The target is SufE from Aliidiomarina, a protein of iron-sulfur cluster metabolism.

Target sequence: MTWPTADEIQTSLQQANGWEARYRLLLQWARHLTAEDLAERSNDNYVDGCEAAVWLDYTVKSDATLYFQADSESRLIRGLLVVLFAPLQNQTPATIANFDFNAWLTTCQLTHQLTPSRTNGLYQITLRAQALSRSLQP

Starting binder, a 69-residue miniprotein: QEENFTEEELEDLAEFVRIFIGGKAREELYEQVKEIMKIPDKKERNAAMKKVMDEISKYMEAQEAAQNQ

Predicted structure:
């Protein structure tokens, strides 16, 4: 099952009426994260500081873009990972390092609970993805 | 007609509250969802779930109104 595009996610969330429709979309998108996407749940790919267990890994493709693999024990978090990483898939490290997650989530009409000043585990995921991408820049 | 709320759906809703609802409302609604998990009767559990869903809707409507002025 292929990962939905950022445009598909944006359109679906913008057309959703109310929080319950968005909540159900997240649960639906969680199905795009399968055990096959992440080769192994290990301490090396575990994202520390998350409220639910999250694992994040990546592949550097031959064109120097990144492809992220992610997993979580929480179905809702899996759906959020799909939303968070869809605009980053197949992008350069520079694009990912400079990505504005707050603007993206606003475009998707999601709550501001993912802002950087929170103890929200998804904040730690965005920090790790951006730190990784900065380390891969020349 | 009747909503079919499983334990998995209650866990999903508790996660929603923890992630998307902030401040004092988060603590209050999270406790309400946890109390619903303790209700053995399916019909009582479904009724309590509908009440919590209404409260979440009120919170989300108020939050959207604040964002849009």
């Amino acid at each position: 099952m292929t990962w939905p595009t950022a445009d598909e996610i944006q359109t679906s969330l913008q057309q959703a009426n109310g929080w319950e429709a968005r909540y159900r979309l997240l649960l639906q998108w969680a199905r795009h994260l399968t055990a096959e996407d992440l080769a192994e749940r290990s301490n090396d790919n575990y994202v520390d500081g998350c409220e639910a267990a999250v694992w994040l890994d990546y592949t550097v493709k031959s064109d120097a873009t990144l492809y992220f693999q992610a997993d979580s024990e929480s179905r809702l978090i899996r759906g959020l990972l799909v939303v968070l990483f869809a605009p980053l898939q197949n992008q350069t490290p520079a694009t990912i390092a400079n990505f504005d997650f707050n603007a993206w989530l606003t475009t998707c009409q999601l709550t501001h609970q993912l802002t950087p000043s929170r103890t929200n585990g998804l904040y730690q995921i965005t920090l790790r993805a951006q730190a990784l991408s900065r380390s891969l820049q020349p | 007609q009747e909503e079919n709320f499983t334990e998995e759906e209650l866990e999903d809703l508790a996660e929603f509250v923890r992630i998307f609802i902030g401040g004092k409302a988060r603590e209050e609604l999270y406790e309400q969802v946890k109390e619903i998990m303790k209700i053995p009767d399916k019909k009582e559990r479904n009724a309590a779930m509908k009440k919590v869903m209404d409260e979440i809707s009120k919170y989300m409507e108020a939050q959207e109104a604040a964002q849009n002025q």

The site on SufE combines a hydrophobic surface (W19, Y23, L26, L27, L76, I77, L80), charged residues such as E20, R22, E51 and R75, and the stretch from L110 to R118. All structures and effects on binding are a prediction model's estimates, presumably sensible but never measured. Each variant is built on and compared with the reference, the best design so far.

## Variant 1

Q: What does I21H do in the loop after the binder's first helix?

A: Predicted affinity falls sharply. Isoleucine only grazes target Q113, and histidine grazes Q113 and T115. Binder I19 gains contacts with target T115 and R118, but binder R18 also comes close to that positively charged R118. Repulsion may contribute, though the contacts do not clearly explain so large a loss.

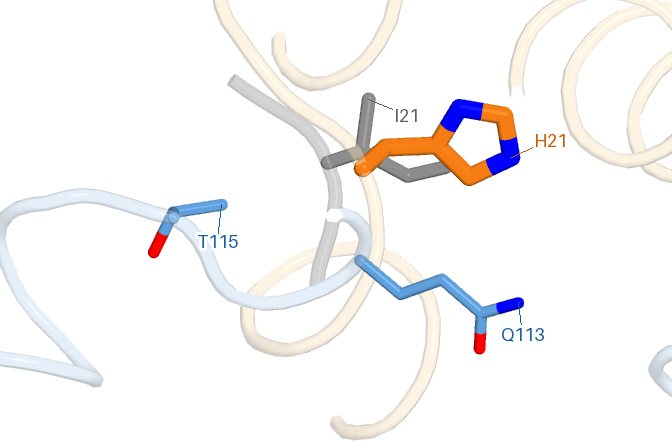
I21H beside target Q113 and T115, with the old side chain gray, the new one orange and target residues blue. These views use one predicted model apiece and draw its polar contacts as dashes; some don't hold up in repeat predictions, and the text doesn't count them.

## Variant 2

Q: How does I56P+Q63N+Q67L, all in helix 3, fare?

A: It ranks far worse. In the reference, I56 rests on target W19, Q63 brushes target H112, and Q67 hydrogen-bonds to that histidine. The variant cannot be placed reliably, so its contacts are unknown. Helix-breaking proline is a plausible culprit, but it is not tested alone.

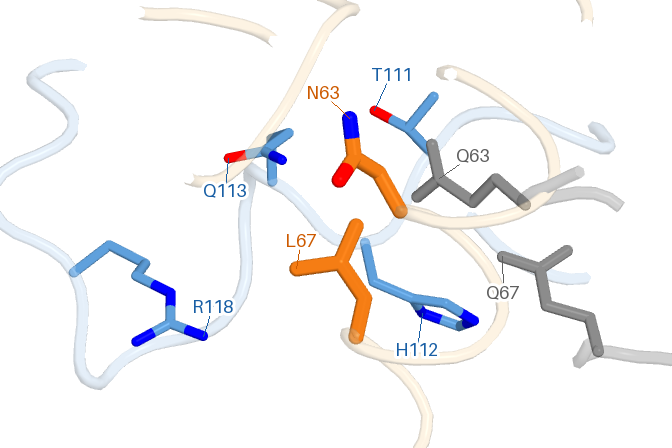
Q67L and Q63N overlaid on the reference pose, near target T111, H112, Q113 and R118.

## Variant 3

Q: What follows from D12S+E15K+G22S, in helix 1 and the next loop?

A: The set is predicted to diminish binding. D12 lies against target Y23 and L27 and forms a salt bridge with target R75, whereas serine hardly reaches them. Lysine loosens the packing E15 has on target L76, and position 22 makes no lasting contact either way. The lost bridge and packing probably matter, in unknown shares.

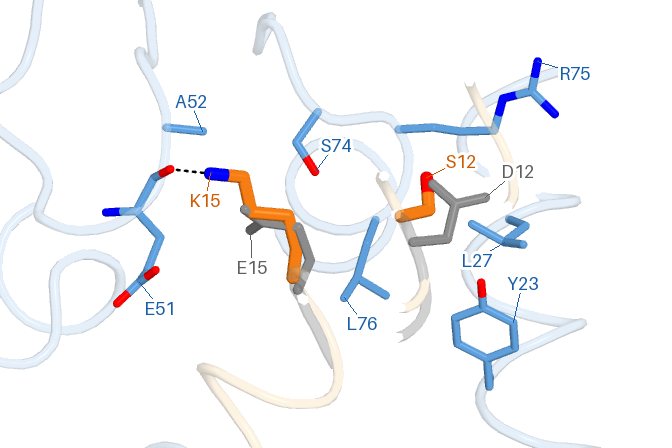
D12S and E15K with target Y23, L27, S74, R75 and L76.

## Variant 4

Q: What happens with the loop mutation G22H alone?

A: Predicted affinity rises, and this becomes the reference. Neither glycine nor histidine touches the target steadily, although binder E15 gains a hydrogen bond to target S74. The benefit may be indirect, perhaps because replacing glycine restricts the loop.

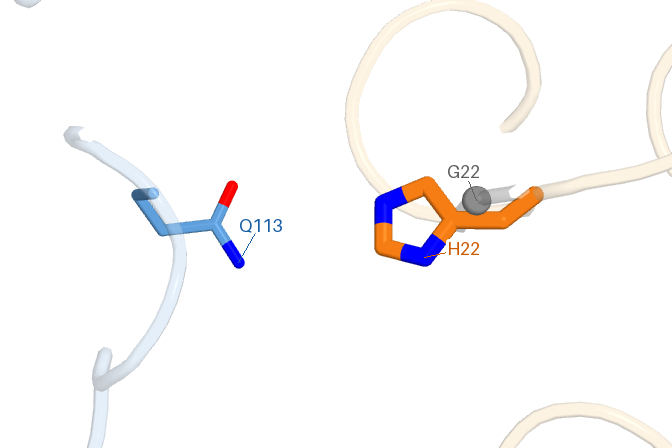
G22H near target Q113.

## Variant 5

Q: Where does D12Y+E15I+I19A, along helix 1, rank?

A: Far worse, with no dependable bound arrangement. The mutations remove the charge that pairs D12 with target R75, the group that bonds E15 to target S74, and most of the I19 side chain lying on target L76, I77 and L80. Their effects cannot be separated.

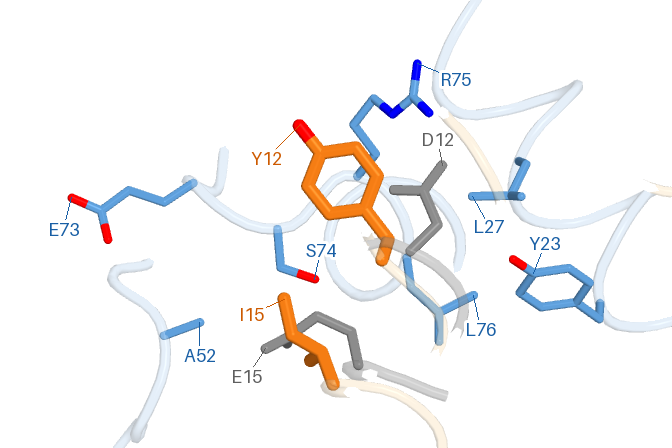
D12Y and E15I superimposed on the reference pose, with target Y23, L27, S74, R75 and L76.

## Variant 6

Q: What is the effect of E15Q in helix 1?

A: Predicted affinity holds about level, so the reference stays. Glutamine still nestles against target S74 and L76 but lacks the hydrogen bond to S74. Neither that bond nor the negative charge appears essential.

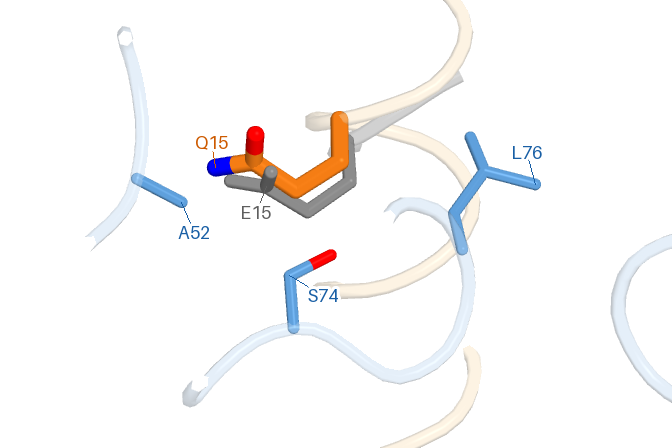
E15Q with target A52, S74 and L76.

## Variant 7

Q: How does E8K+L13F+E15D, also in helix 1, compare?

A: It ranks about the same and is not kept. K8 loses the salt bridge to target R75 but remains against it. F13 covers target W19 and Y23, where leucine has packing on W19 and a backbone hydrogen bond to Y23. D15 preserves the bond to target S74. The changes may be individually mild or may offset one another.

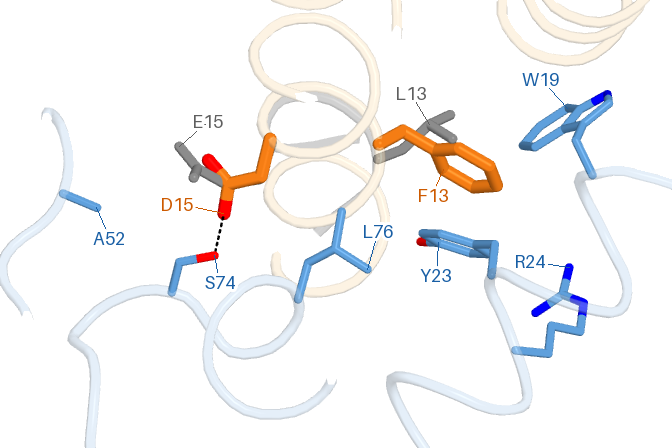
E15D and L13F with target W19, Y23, S74 and L76.

## Variant 8

Q: What does F16S do in helix 1?

A: It is predicted to diminish binding greatly. The phenyl ring sits among target W19, Y23 and L76, while serine reaches only Y23. Other contacts go too, including the salt bridge from binder R18 to target E51. A large hydrophobic side chain here seems to seat the whole helix.

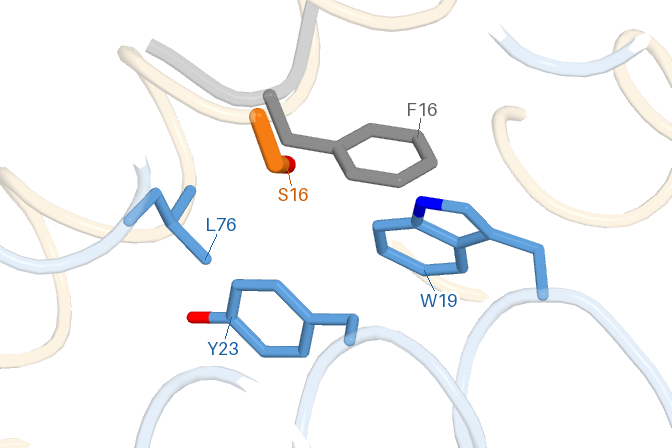
F16S among target W19, Y23 and L76.

## Variant 9

Q: And I56F, in helix 3?

A: Predicted affinity falls steeply. Isoleucine leans on target W19, but phenylalanine finds no stable partner. Binder L13, M53 and S57 also lose their contacts with that tryptophan, which now meets binder F20. The larger ring probably disrupts the fit around it.

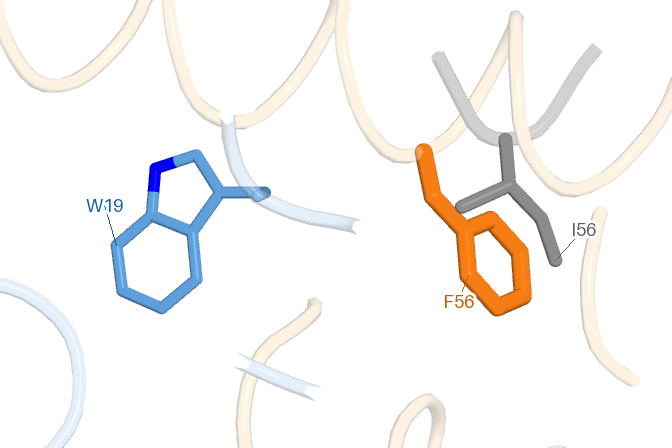
I56F beside target W19.

## Variant 10

Q: How does Q1N+E3K+I56V+Q67A, at the N-terminus and in helix 3, fare?

A: It ranks worse. Positions 1 and 3 have no steady contacts before or after, V56 still meets target W19, and A67 still meets target H112. Smaller side chains may pack less fully, but the contacts leave the cause open.

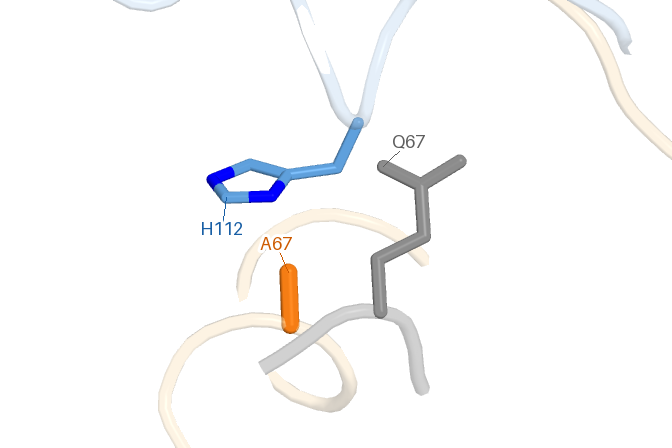
Q67A beside target H112.

## Variant 11

Q: What comes of E15Q+I19S+M53K, in helices 1 and 3?

A: The combination is predicted to boost binding, and all three mutations join G22H in the reference. Position 19 exchanges hydrophobic packing on target L76, I77 and L80 for a backbone-to-backbone hydrogen bond with target T115 and a hydrogen bond to target R118. Q15 now bonds to that arginine instead of target S74, and binder H22 reaches the backbone of target Q113. K53 keeps methionine's packing on target W19.

Since E15Q alone is neutral, the gain likely needs at least one other mutation, plausibly through this new polar network.

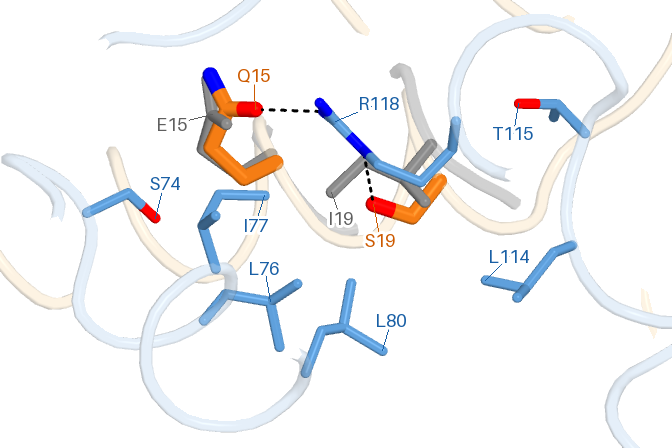
I19S and E15Q with target S74, L76, I77, L80, T115 and R118.

## Variant 12

Q: What is the result of L13F+F16W+I21L+E64M, spanning helix 1, its following loop and helix 3?

A: Predicted affinity hardly moves, and the reference stands. W16 retains phenylalanine's partners and adds target R22 and L26, while F13 and L21 keep the existing contacts. M64 gives up a salt bridge with target R22 and touches target G18 instead. Position 16 evidently has room for a larger ring in this combination, though gains and losses may cancel.

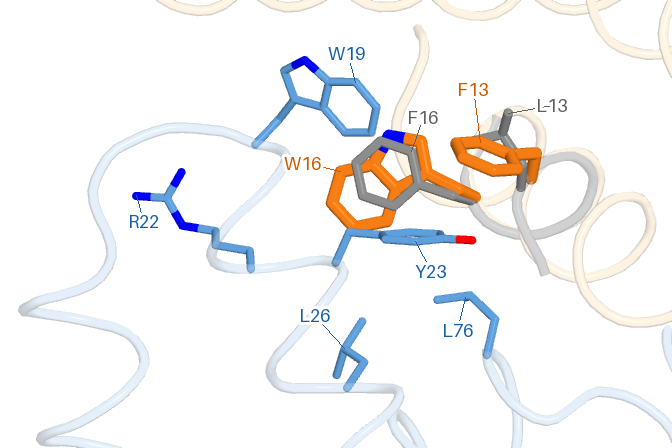
F16W and L13F with target W19, R22, Y23, L26 and L76.

## Variant 13

Q: How does L13M+F20Y+I56A, in helices 1 and 3, compare?

A: Predicted affinity falls. M13 lets go of target W19 and Y23, and A56 no longer reaches W19. Y20 keeps target Q113 and L114 but moves from target L26 and L110 to L76. Poorer enclosure of the tryptophan is a reasonable explanation, although the added hydroxyl could also contribute.

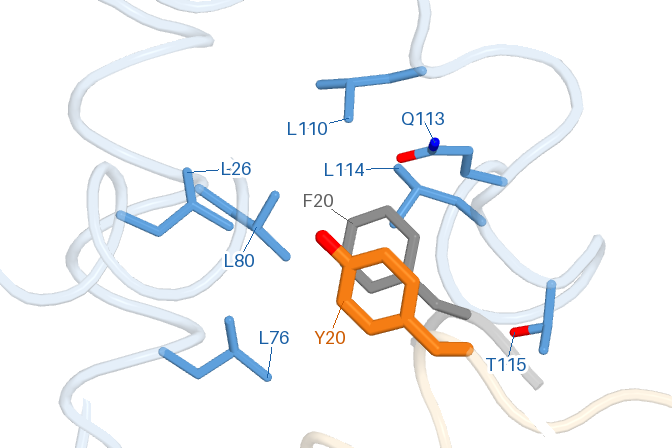
F20Y with target L26, L76, L110, Q113 and L114.

## Variant 14

Q: What does the loop mutation H22D do?

A: The ranking is essentially unchanged, and H22 stays. Aspartate keeps the contact with target T115 but loses the hydrogen bond to the backbone of target Q113. Meanwhile, binder Q63 gains one to the backbone of target H112. Histidine itself seems dispensable, consistent with the earlier gain coming from replacing glycine.

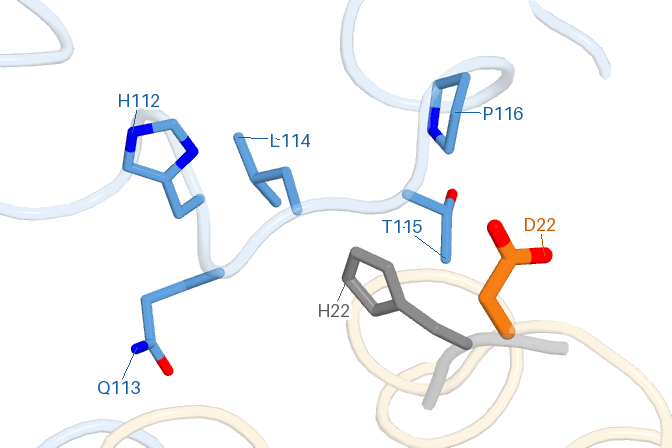
H22D along target residues H112 to P116.

## Variant 15

Q: Where does E8Q+E9D+R18A+K50R, in helices 1 and 3, rank?

A: It ranks better and becomes the reference. The salt bridge to target R75 passes from position 8 to D9, where glutamate made only glancing contact, and Q8 still lies against that arginine. A18 keeps the backbone hydrogen bond to target T115, and position 50 remains without a steady partner. Removing binder R18 might ease repulsion from target R118, but no mutation is isolated.

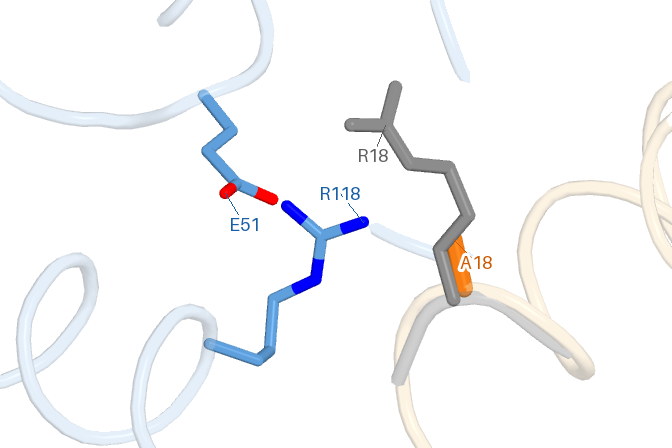
R18A with target E51 and R118.

## Variant 16

Q: What happens with L13W+F16I+F20T in helix 1?

A: Predicted affinity falls a long way, and the variant is dropped. In the reference, L13 and F16 share target W19 and Y23, while F20 sits against target L26, L110, Q113 and L114. No trustworthy placement emerges for the variant. Swapping two aromatic rings for smaller, beta-branched side chains may cost both packing and helix stability.

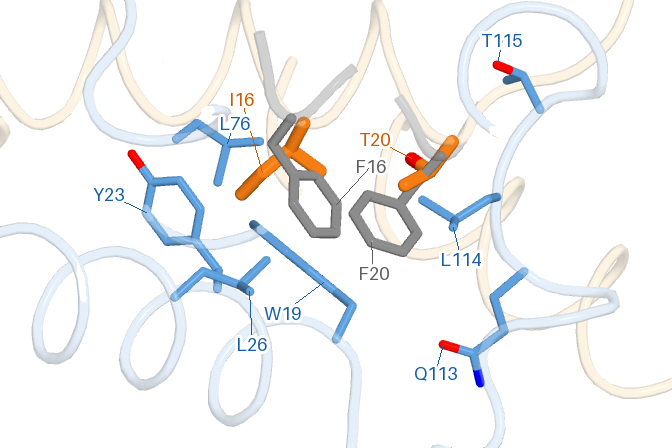
F20T and F16I overlaid on the reference pose, with target W19, Y23, L26, L76, Q113 and L114.

## What the predictions favor

The best design is variant 15, which ranks far better than the start and has a confidently predicted interface. It carries E8Q+E9D+E15Q+R18A+I19S+G22H+K50R+M53K.

Final sequence: QEENFTEQDLEDLAQFVASFIHGKAREELYEQVKEIMKIPDKKERNAAMRKVKDEISKYMEAQEAAQNQ

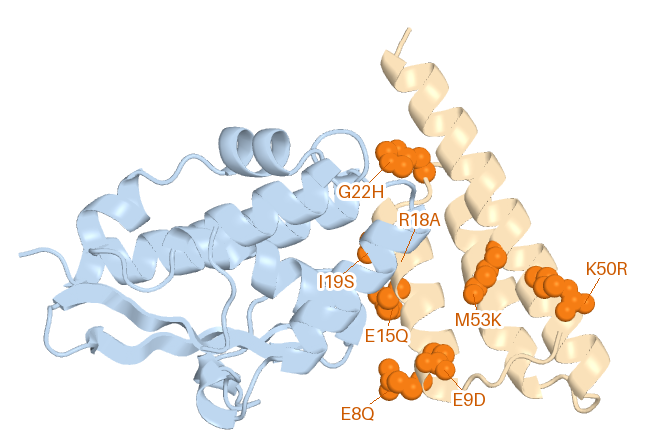
The final complex, with the target pale blue, the binder pale orange and side chains that differ from the start as orange spheres.

The predictions favor a hydrophobic center with a large aromatic residue at binder position 16, facing target W19, Y23 and L76. F20 extends this patch, though it is only tested alongside other mutations. Binder L13, K53, I56 and M60 surround target W19, and S57 hydrogen-bonds to it. Isoleucine does best at 56, while position 13 appears to accept phenylalanine too.

At the edges, they favor polar partners: acidic D9 and D12 for target R75, and Q15 and a small S19 for target R118, with the S19 backbone bonded to target T115. Histidine or aspartate serves at binder position 22. The final model also pairs binder R26, K53 and E64 with target E51, E20 and R22, respectively.

The clearest things to avoid in the binder are serine at 16, phenylalanine at 56 and histidine at 21. Combined mutations also argue, less directly, against proline in helix 3, shrinking I56, replacing F20 or giving up the acid at position 12.